SseB protein N-terminal domain-containing protein from Lachnospiraceae, the target: MLKWQRKGRSISMSDYREKKNARLLMAIHGLQAEPNQQWEDRLMDALNHHTEFYVPMRTVGEGQERKPAFAVVEDKDHNHFYVLFTSQEKAKHWTKGLETHAVLSFHQVASMALGDPRISGFVINMNTENFILWRQFIVNCFHQNQAHLMGQDPVQVSDAIEFSDPVGDTKELEEALAEYMRDDQNVTAAYLVGARQNDKEFNVCIVSHVGSIQPSFSNISVLGRDFGGNTPLAVMSYQNKKAEDAVRDRMPFYRRPFVL
Starting binder, an 84-residue minibinder: IKFFDPPNLTYKDENFSIYTVSGGEVLLILFLEKFGDEYYYNLTYFKGTKVKSFSKRSKDKKVLEEGIELFKKLAKENNLKLKL

Predicted starting complex, target first:
Amino acid sequence: MLKWQRKGRSISMSDYREKKNARLLMAIHGLQAEPNQQWEDRLMDALNHHTEFYVPMRTVGEGQERKPAFAVVEDKDHNHFYVLFTSQEKAKHWTKGLETHAVLSFHQVASMALGDPRISGFVINMNTENFILWRQFIVNCFHQNQAHLMGQDPVQVSDAIEFSDPVGDTKELEEALAEYMRDDQNVTAAYLVGARQNDKEFNVCIVSHVGSIQPSFSNISVLGRDFGGNTPLAVMSYQNKKAEDAVRDRMPFYRRPFVL
Amino acid sequence: IKFFDPPNLTYKDENFSIYTVSGGEVLLILFLEKFGDEYYYNLTYFKGTKVKSFSKRSKDKKVLEEGIELFKKLAKENNLKLKL
């Protein structure tokens, strides 16, 4: 059981999972209220990095032909959609408690859908949000350019940068980043510093990592937009030649505990 | 409520491939990807209604071979025929 002690409250894994799907729900509600590029970008990031769906399923067939099968709905044009839910309660309501479910990431259910040409997309939260993701949007999520994600950072770091203490009140940002990083095995430590470049002030999250920088850097960038207030956040690898200067005599705000 | 069983299929795109095989309450879905200088596999294994996943990302192209070998191993253990 994970515990977060900020207001003397305990946070369970159930509460943490609801928080993860809440980013998707927020983006869906934002798009339904006022479609724009910012909400679409947040939707794509949520799908790729934070979402765990409840997917109604059963076993069909007999003998050696028994296989897992997943619930679909059909629209008036005979397109078939997998039915995905952001909560167990929504899934149980729609199935009237008569079906089991798998808990799958967007990547897992999308892989299943792309492998089946009969599937035109997803409907998320049937009978509540009724949010449709079409097959091409799902493919676009898989084609998301790594350079595009890094280029969506508010600020790019150059050789003429000056480092300082963090800009503004970064307490909420550091807490959100640390909470995320506990679940990201690739992140071993992180520092937060302030920076000035070309008369612009911003913060830089310097990440010590193993293996791939993605999706870690993309997730950190999203949190920087959500919790950074009016101060942009850039993300930098600890392997960057400027990182030593940036972190000199500073403590990381996150360090993965020694395992074993 | 209508249910679809995923077909035994291969989906290929410039950047990724998906291989699906099923039978005997087992469904295996292998996702392979090249993105920039990194390689990734995800193998989703259903047995009945239970699901497990295996994944690894690396700059070493051999990680794709690890995913393929695990897919072949699980398919063989469950008497599933692989098509190419």

These binding calls come out of structure prediction; nothing here has been measured, and whether any of the designs really binds is unknown.

The site on the target is mostly greasy, with a polar and charged rim. Its floor is made of strand residues, among them Met57, Pro68, Phe70, Val72 and Leu104. Beside it lie helix residues Ser111, Met112, Leu114 and Phe142, and a loop running from Asp116 to Ile119. Arg66, Lys67, Glu74 and Glu99 supply charge around the edge. The starting binder lays its first strand along the target, where Lys2 and Phe4 pair backbone to backbone with Val72 and Phe70. Phe3 and Phe46 cover the floor, Phe16, Ile18, Ile29 and Phe31 face the helices, and Glu25 forms a salt bridge with Arg66.

The first mutant carries p.Phe46His. Phe46 sits on the binder's fifth strand and packs against the target's Met57, Pro68, Phe70 and Leu104. This mutant is predicted to bind far worse than the starting design, which remains the running best. The model cannot settle His46 into a reliable position. A likely reason is that histidine, smaller and more polar than phenylalanine, is poorly suited to such greasy surroundings.

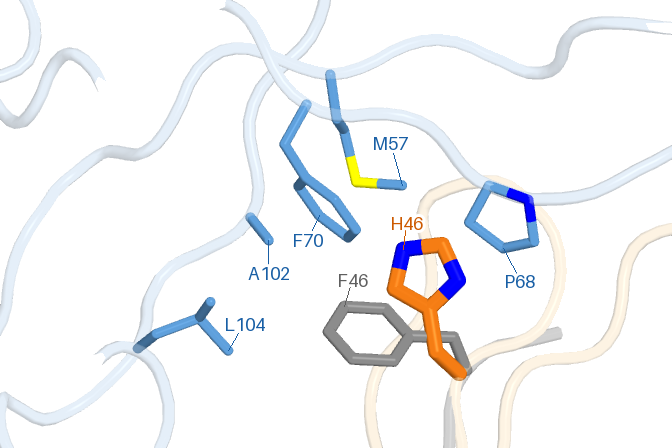
p.Phe46His: the old side chain in gray and the new one in orange, laid onto the earlier design's pose, with the target's Met57, Pro68, Phe70, Ala102 and Leu104 in blue. These views use one predicted model apiece and draw its polar contacts as dashes; the text goes by what most predictions agree on, which may be fewer bonds.

The next mutant has p.Asp5Ala, in the loop after the first strand. Asp5 lies against the target's Lys67, and its backbone hydrogen-bonds to Arg118. The modelled interface improves, and p.Asp5Ala is carried forward as the new running best. Ala5 keeps the Lys67 contact and the backbone hydrogen bond and adds a contact with Ala69, while Phe46 gives up Met57. Perhaps the small, uncharged side chain sits more easily beside Ala69 than a charged one does.

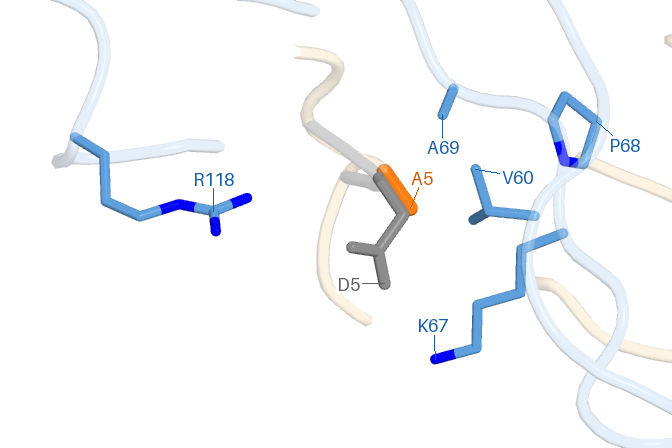
p.Asp5Ala beside the target's Val60, Lys67, Pro68, Ala69 and Arg118.

Two substitutions come together in the third mutant, p.Phe4Glu and p.Ile29Phe. Phe4, on the first strand, pairs with Phe70 through its backbone and packs on the target's Val72, His80 and Arg118; Ile29, on the fourth strand, covers Ser111 and Met112. The pair is predicted to weaken binding severely, and the running best stands. Glu4 keeps the backbone pairing and Val72 and gains a hydrogen bond to His80, but no longer packs on Arg118. Phe29 touches the same residues as Ile29. Placing a charge where a greasy ring had been may be the cost, though the two changes are not separated.

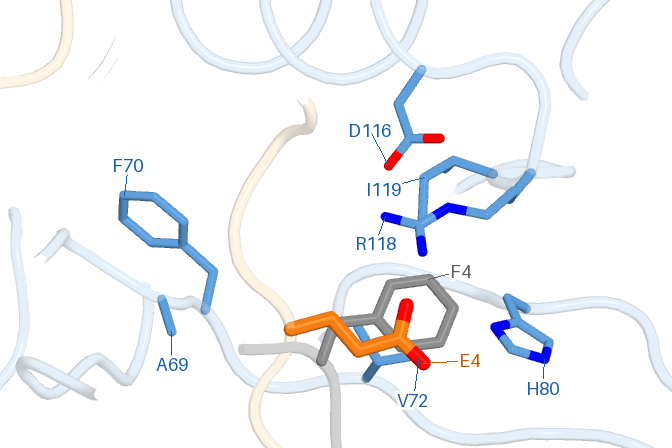
p.Phe4Glu among the target's Ala69, Phe70, Val72, His80, Asp116, Arg118 and Ile119.

Position 4 changes again in p.Phe4Met, which starts from the same Phe4 contacts. By the model, this mutant is about as likely to bind as the running best, which is kept. Met4 reproduces every one of those contacts, backbone pairing included. The inference is that a long, greasy side chain can serve here without being aromatic.

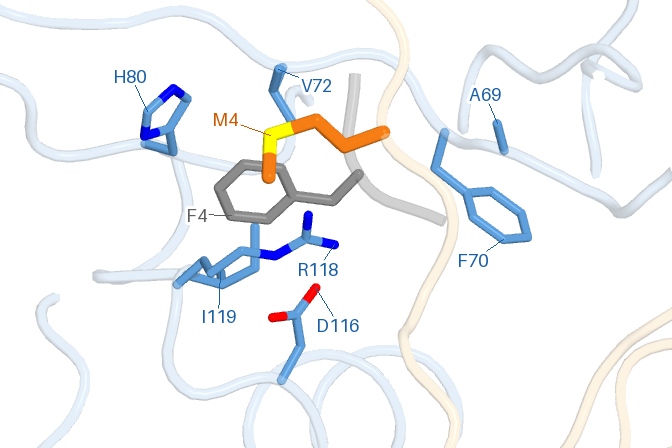
p.Phe4Met among the target's Ala69, Phe70, Val72, His80, Asp116, Arg118 and Ile119.

A third substitution at this position, p.Phe4Pro, replaces the same strand residue, with its backbone link to Phe70. The modelled interface deteriorates sharply, and the substitution is dropped. Pro4 has no dependable placement in the model. Proline lacks a backbone N-H and fits poorly within a strand, which probably disturbs the pairing with the target.

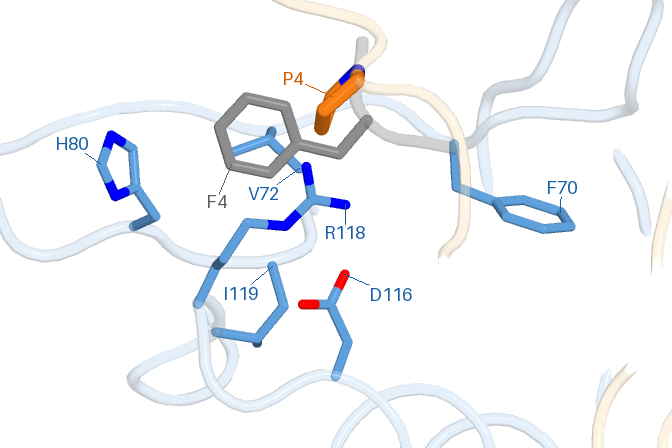
p.Phe4Pro near the target's Phe70, Val72, His80, Asp116, Arg118 and Ile119.

The sixth mutant combines p.Ile1Met and p.Phe16Ile. Ile1, at the binder's start, rests on the target's Trp94 and Thr95; Phe16, on the third strand, rests on Leu114 and Phe142. The double mutant is less likely to bind, by the model, and the running best is unchanged. Met1 keeps only Trp94 and Ile16 only Phe142. Lys2 also loses Val72, although Ser53 gains a hydrogen bond to Gln108. The thinner greasy contact may explain the result, but neither substitution can be blamed alone.

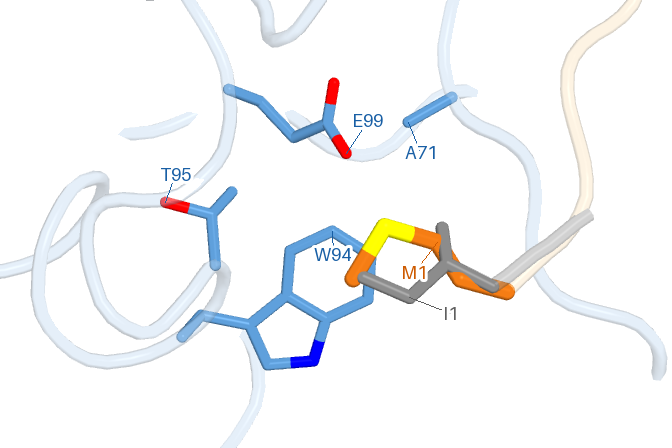
p.Ile1Met beside the target's Ala71, Trp94, Thr95 and Glu99.

In p.Val26Gln the change falls on the fourth strand, where Val26 only grazes the target's Pro68. The mutant is predicted to bind worse, so Val26 stays. Gln26 grazes Pro68 just as lightly, while Phe46 gains Met112 and Ser53 a hydrogen bond to Gln108. The contacts do not explain the loss.

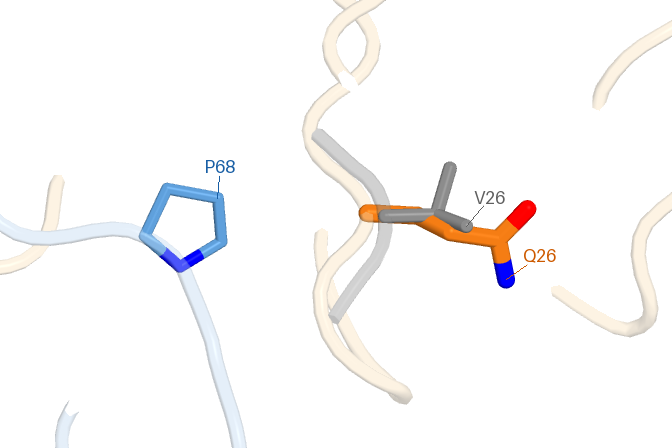
p.Val26Gln next to the target's Pro68.

The eighth mutant pairs p.Ala5Tyr with p.Phe16Tyr. Ala5 touches Lys67 and Ala69 and holds its backbone hydrogen bond to Arg118; Phe16 packs on Leu114 and Phe142. Together they are predicted to weaken binding, and the running best is retained. Tyr5 keeps Lys67 and the backbone bond but trades Ala69 for Pro68. Tyr16 makes only faint contact with Leu114, Val139 and His143. Contacts from Ile1, Lys2 and Gly24 also disappear, while Ser53 gains Gln108. Added bulk at position 5 or polarity at position 16 could be responsible; the mutant does not say which.

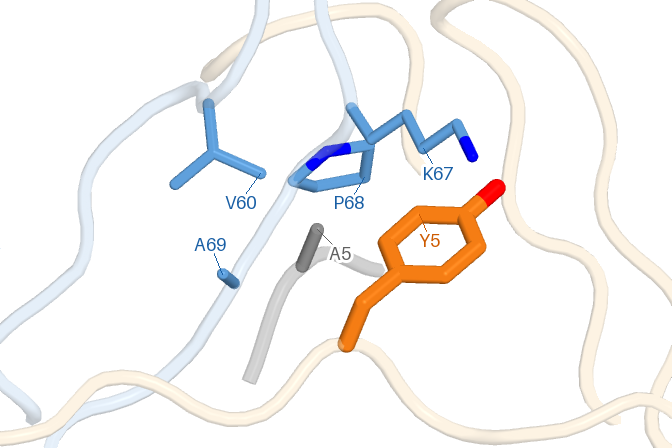
p.Ala5Tyr near the target's Val60, Lys67, Pro68 and Ala69.

Next come p.Phe16Leu and p.Glu25Tyr. Phe16 has the contacts just described, and Glu25, in a loop, pairs with Arg66 through both its backbone and a salt bridge. This mutant, too, is predicted to bind worse and is not carried forward. Leu16 keeps Phe142 but not Leu114. Tyr25 reaches Thr59 and hydrogen-bonds to Arg66, without the salt bridge. Phe35 gains Leu149 and Thr49 loses Met57. The smaller side chain at position 16 and the missing charge at position 25 are both possible causes.

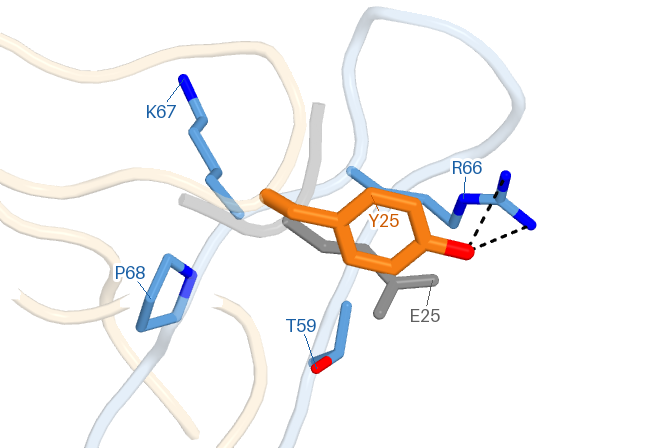
p.Glu25Tyr beside the target's Thr59, Arg66, Lys67 and Pro68.

Position 46 returns with p.Phe46Tyr. In the running best, Phe46 packs on Phe70 and Leu104. The predicted loss of binding is large, and Phe46 is kept. Tyr46, like His46, finds no trustworthy position. Since tyrosine keeps the aromatic ring, its added hydroxyl is the likelier problem in this greasy spot.

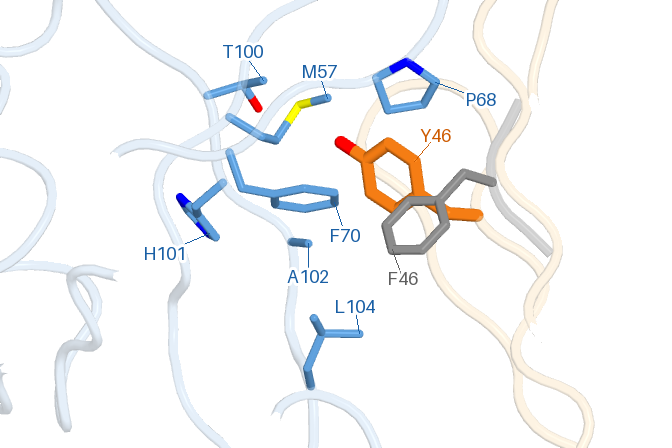
p.Phe46Tyr among the target's Met57, Pro68, Phe70, Thr100, His101, Ala102 and Leu104.

The eleventh mutant joins p.Phe3Met to p.Phe16Leu. Phe3, on the first strand, packs on the target's Met57, Arg58, Ala69, Phe70, Ala71 and Glu99, and Phe16 on Leu114 and Phe142. The modelled interface gets worse, leaving the running best in place. Met3 gives up only Glu99, whereas Leu16 is left with a faint touch on Leu114. Reduced cover at position 16 may matter more, but the two are not tested apart.

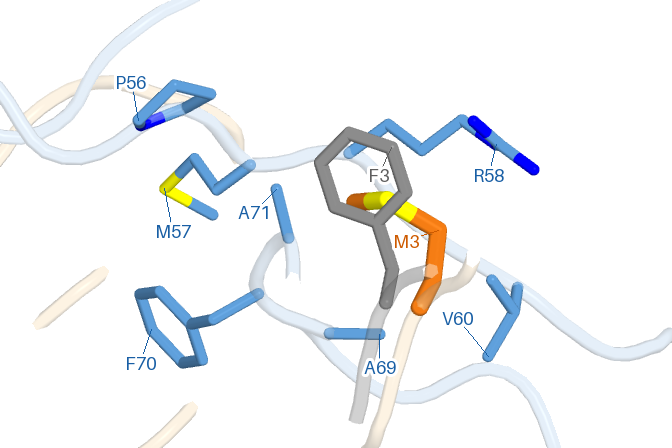
p.Phe3Met, with the old binder laid onto the new pose, and the target's Pro56, Met57, Arg58, Val60, Ala69, Phe70 and Ala71.

Now p.Glu25Asp and p.Ser55Lys are combined. Glu25 holds its salt bridge and backbone pairing with Arg66; Ser55, on the sixth strand, has no steady contact with the target. The double mutant is more likely to bind, by the model, and both substitutions enter the running best. Yet Asp25 loses Arg66 and merely grazes Pro68, Lys55 makes no steady contact, and Gly24 drops its backbone bond to Gln64. Asn42 gains a hydrogen bond to His107. These contacts do not account for the improvement, and its source cannot be assigned.

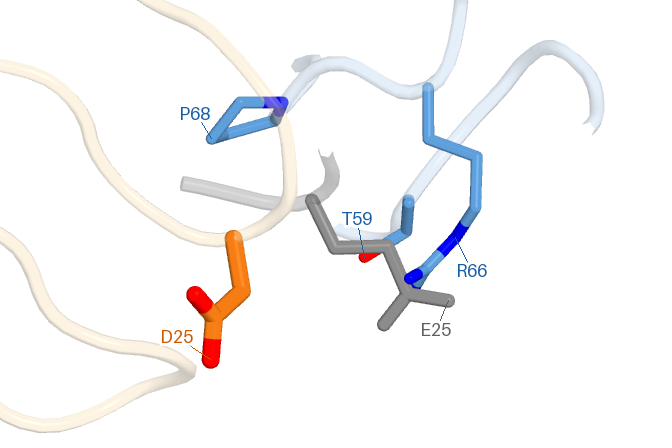
p.Glu25Asp near the target's Thr59, Arg66 and Pro68.

The thirteenth mutant tests p.Gly24Lys, in the loop where Gly24 pairs through its backbone with Arg66. The prediction is essentially level with the running best, which is kept. Lys24 retains that pairing, adds another with Gln64 and packs on it. Tyr11, Ser22 and Asp25 gain contacts as well. Why these additions bring no gain is unclear from the contacts.

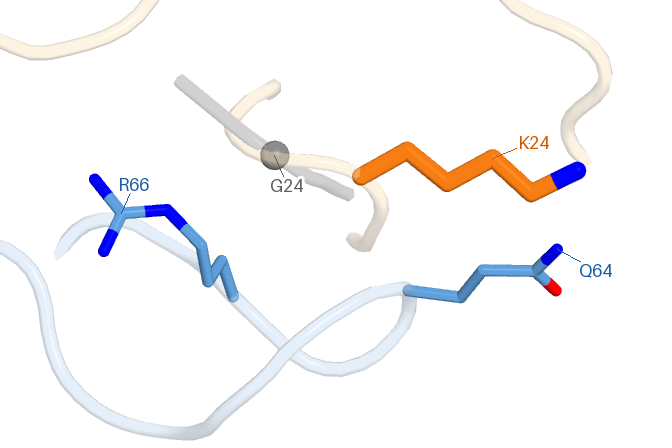
p.Gly24Lys beside the target's Gln64 and Arg66.

In p.Phe3Trp, the old residue again covers Met57, Arg58, Ala69, Phe70, Ala71 and Glu99. This mutant is predicted to bind worse, and Phe3 remains. Trp3 keeps all six contacts and adds Pro56, but Ile1 loses Thr95, Lys2 loses Val72 and Asn42 loses His107. The larger side chain may crowd its neighbours.

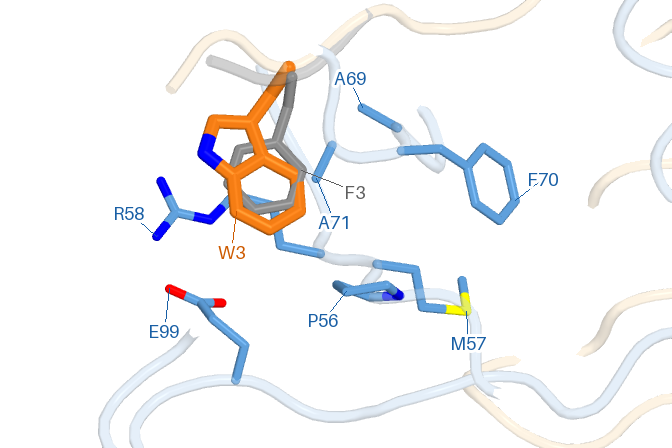
p.Phe3Trp among the target's Pro56, Met57, Arg58, Ala69, Phe70, Ala71 and Glu99.

The fifteenth mutant carries p.Leu9Tyr and p.Glu33Gln. Leu9, on the second strand, packs on Pro117; Glu33, on the fourth, lightly brushes Phe142. The pair is predicted to strengthen binding and becomes the running best. Tyr9 covers Gly115 as well as Pro117, and the Gln33 side chain hydrogen-bonds to the backbone of Phe142. Thr44 gains a hydrogen bond to Gln108 and Phe46 regains Met57, while Gly24 and Val51 each lose a contact. Broader aromatic cover and the new hydrogen bond both plausibly help, in unknown shares.

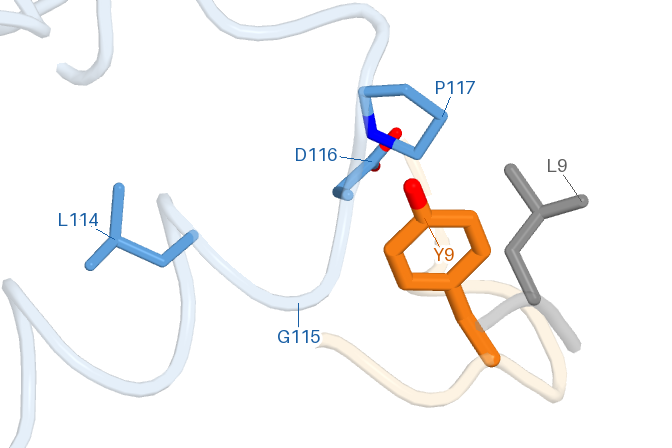
p.Leu9Tyr against the target's Leu114, Gly115, Asp116 and Pro117.

With p.Phe3Leu, position 3 is changed once more, from the same six contacts. The mutant is predicted to bind about equally well, so the running best is not replaced. Leu3 keeps Arg58, Ala69, Phe70 and Ala71 but not Met57 or Glu99. Lys2, Ser22 and Gly24 gain contacts; Phe16, Lys56 and Arg57 lose some. A smaller greasy side chain seems to be tolerated here.

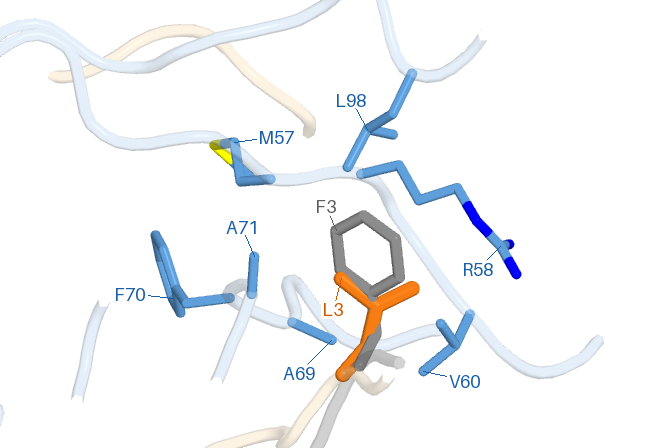
p.Phe3Leu among the target's Met57, Arg58, Val60, Ala69, Phe70, Ala71 and Leu98.

The last mutant combines p.Phe3Tyr with p.Tyr41Gln. Phe3 makes its usual six contacts, while Tyr41, on the fifth strand, has no steady one. Predicted binding falls steeply, and the running best stands. Neither new residue is placed with confidence. The hydroxyl that Tyr3 brings to a largely greasy patch may be at fault, but the change at position 41 clouds the reading.

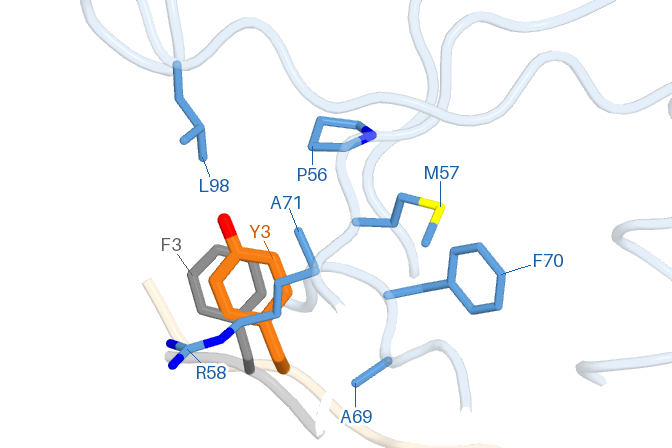
p.Phe3Tyr among the target's Pro56, Met57, Arg58, Ala69, Phe70, Ala71 and Leu98.

The overall best is therefore the mutant carrying p.Asp5Ala, p.Leu9Tyr, p.Glu25Asp, p.Glu33Gln and p.Ser55Lys, predicted to bind far better than the starting design: IKFFAPPNYTYKDENFSIYTVSGGDVLLILFLQKFGDEYYYNLTYFKGTKVKSFKKRSKDKKVLEEGIELFKKLAKENNLKLKL

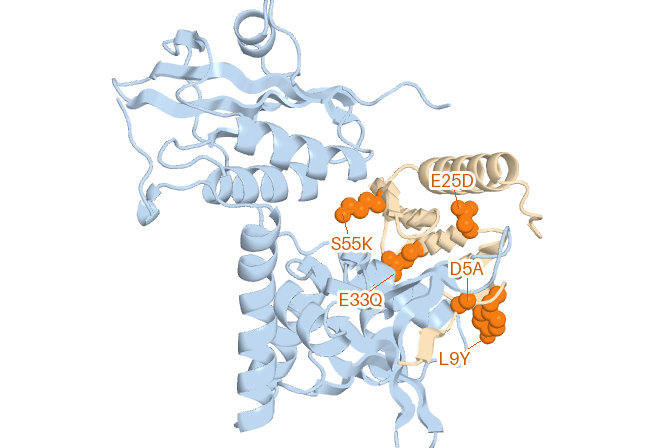
The whole final complex, with the target in pale blue, the binder in pale orange and the five substituted side chains as orange spheres.

For this target, the predictions favor a binder that lays a greasy first strand along Phe70 and Val72. Position 46 carries much of the interface and wants phenylalanine, since both polar ring replacements fare far worse. Position 4 accepts phenylalanine or methionine; proline is to be avoided, and probably glutamate, though that was tried only alongside another change. Position 3 suits phenylalanine or leucine, with tryptophan disfavored and tyrosine doubtful. Phenylalanine is the safest choice at position 16, where isoleucine, leucine and tyrosine all appear in weaker mutants, though never alone. Small, uncharged alanine suits position 5 beside Lys67 and Ala69, and valine is preferred over glutamine at position 26. Tyrosine at position 9 and glutamine at position 33 are favored as a pair, as are aspartate at 25 and lysine at 55. In the final model Lys55 does lie against the target's Asp183, a plausible match of charges. Above all, the predictions advise against putting polar groups into the greasy floor, and against counting contacts as proof of gain: several mutants add contacts without any predicted benefit.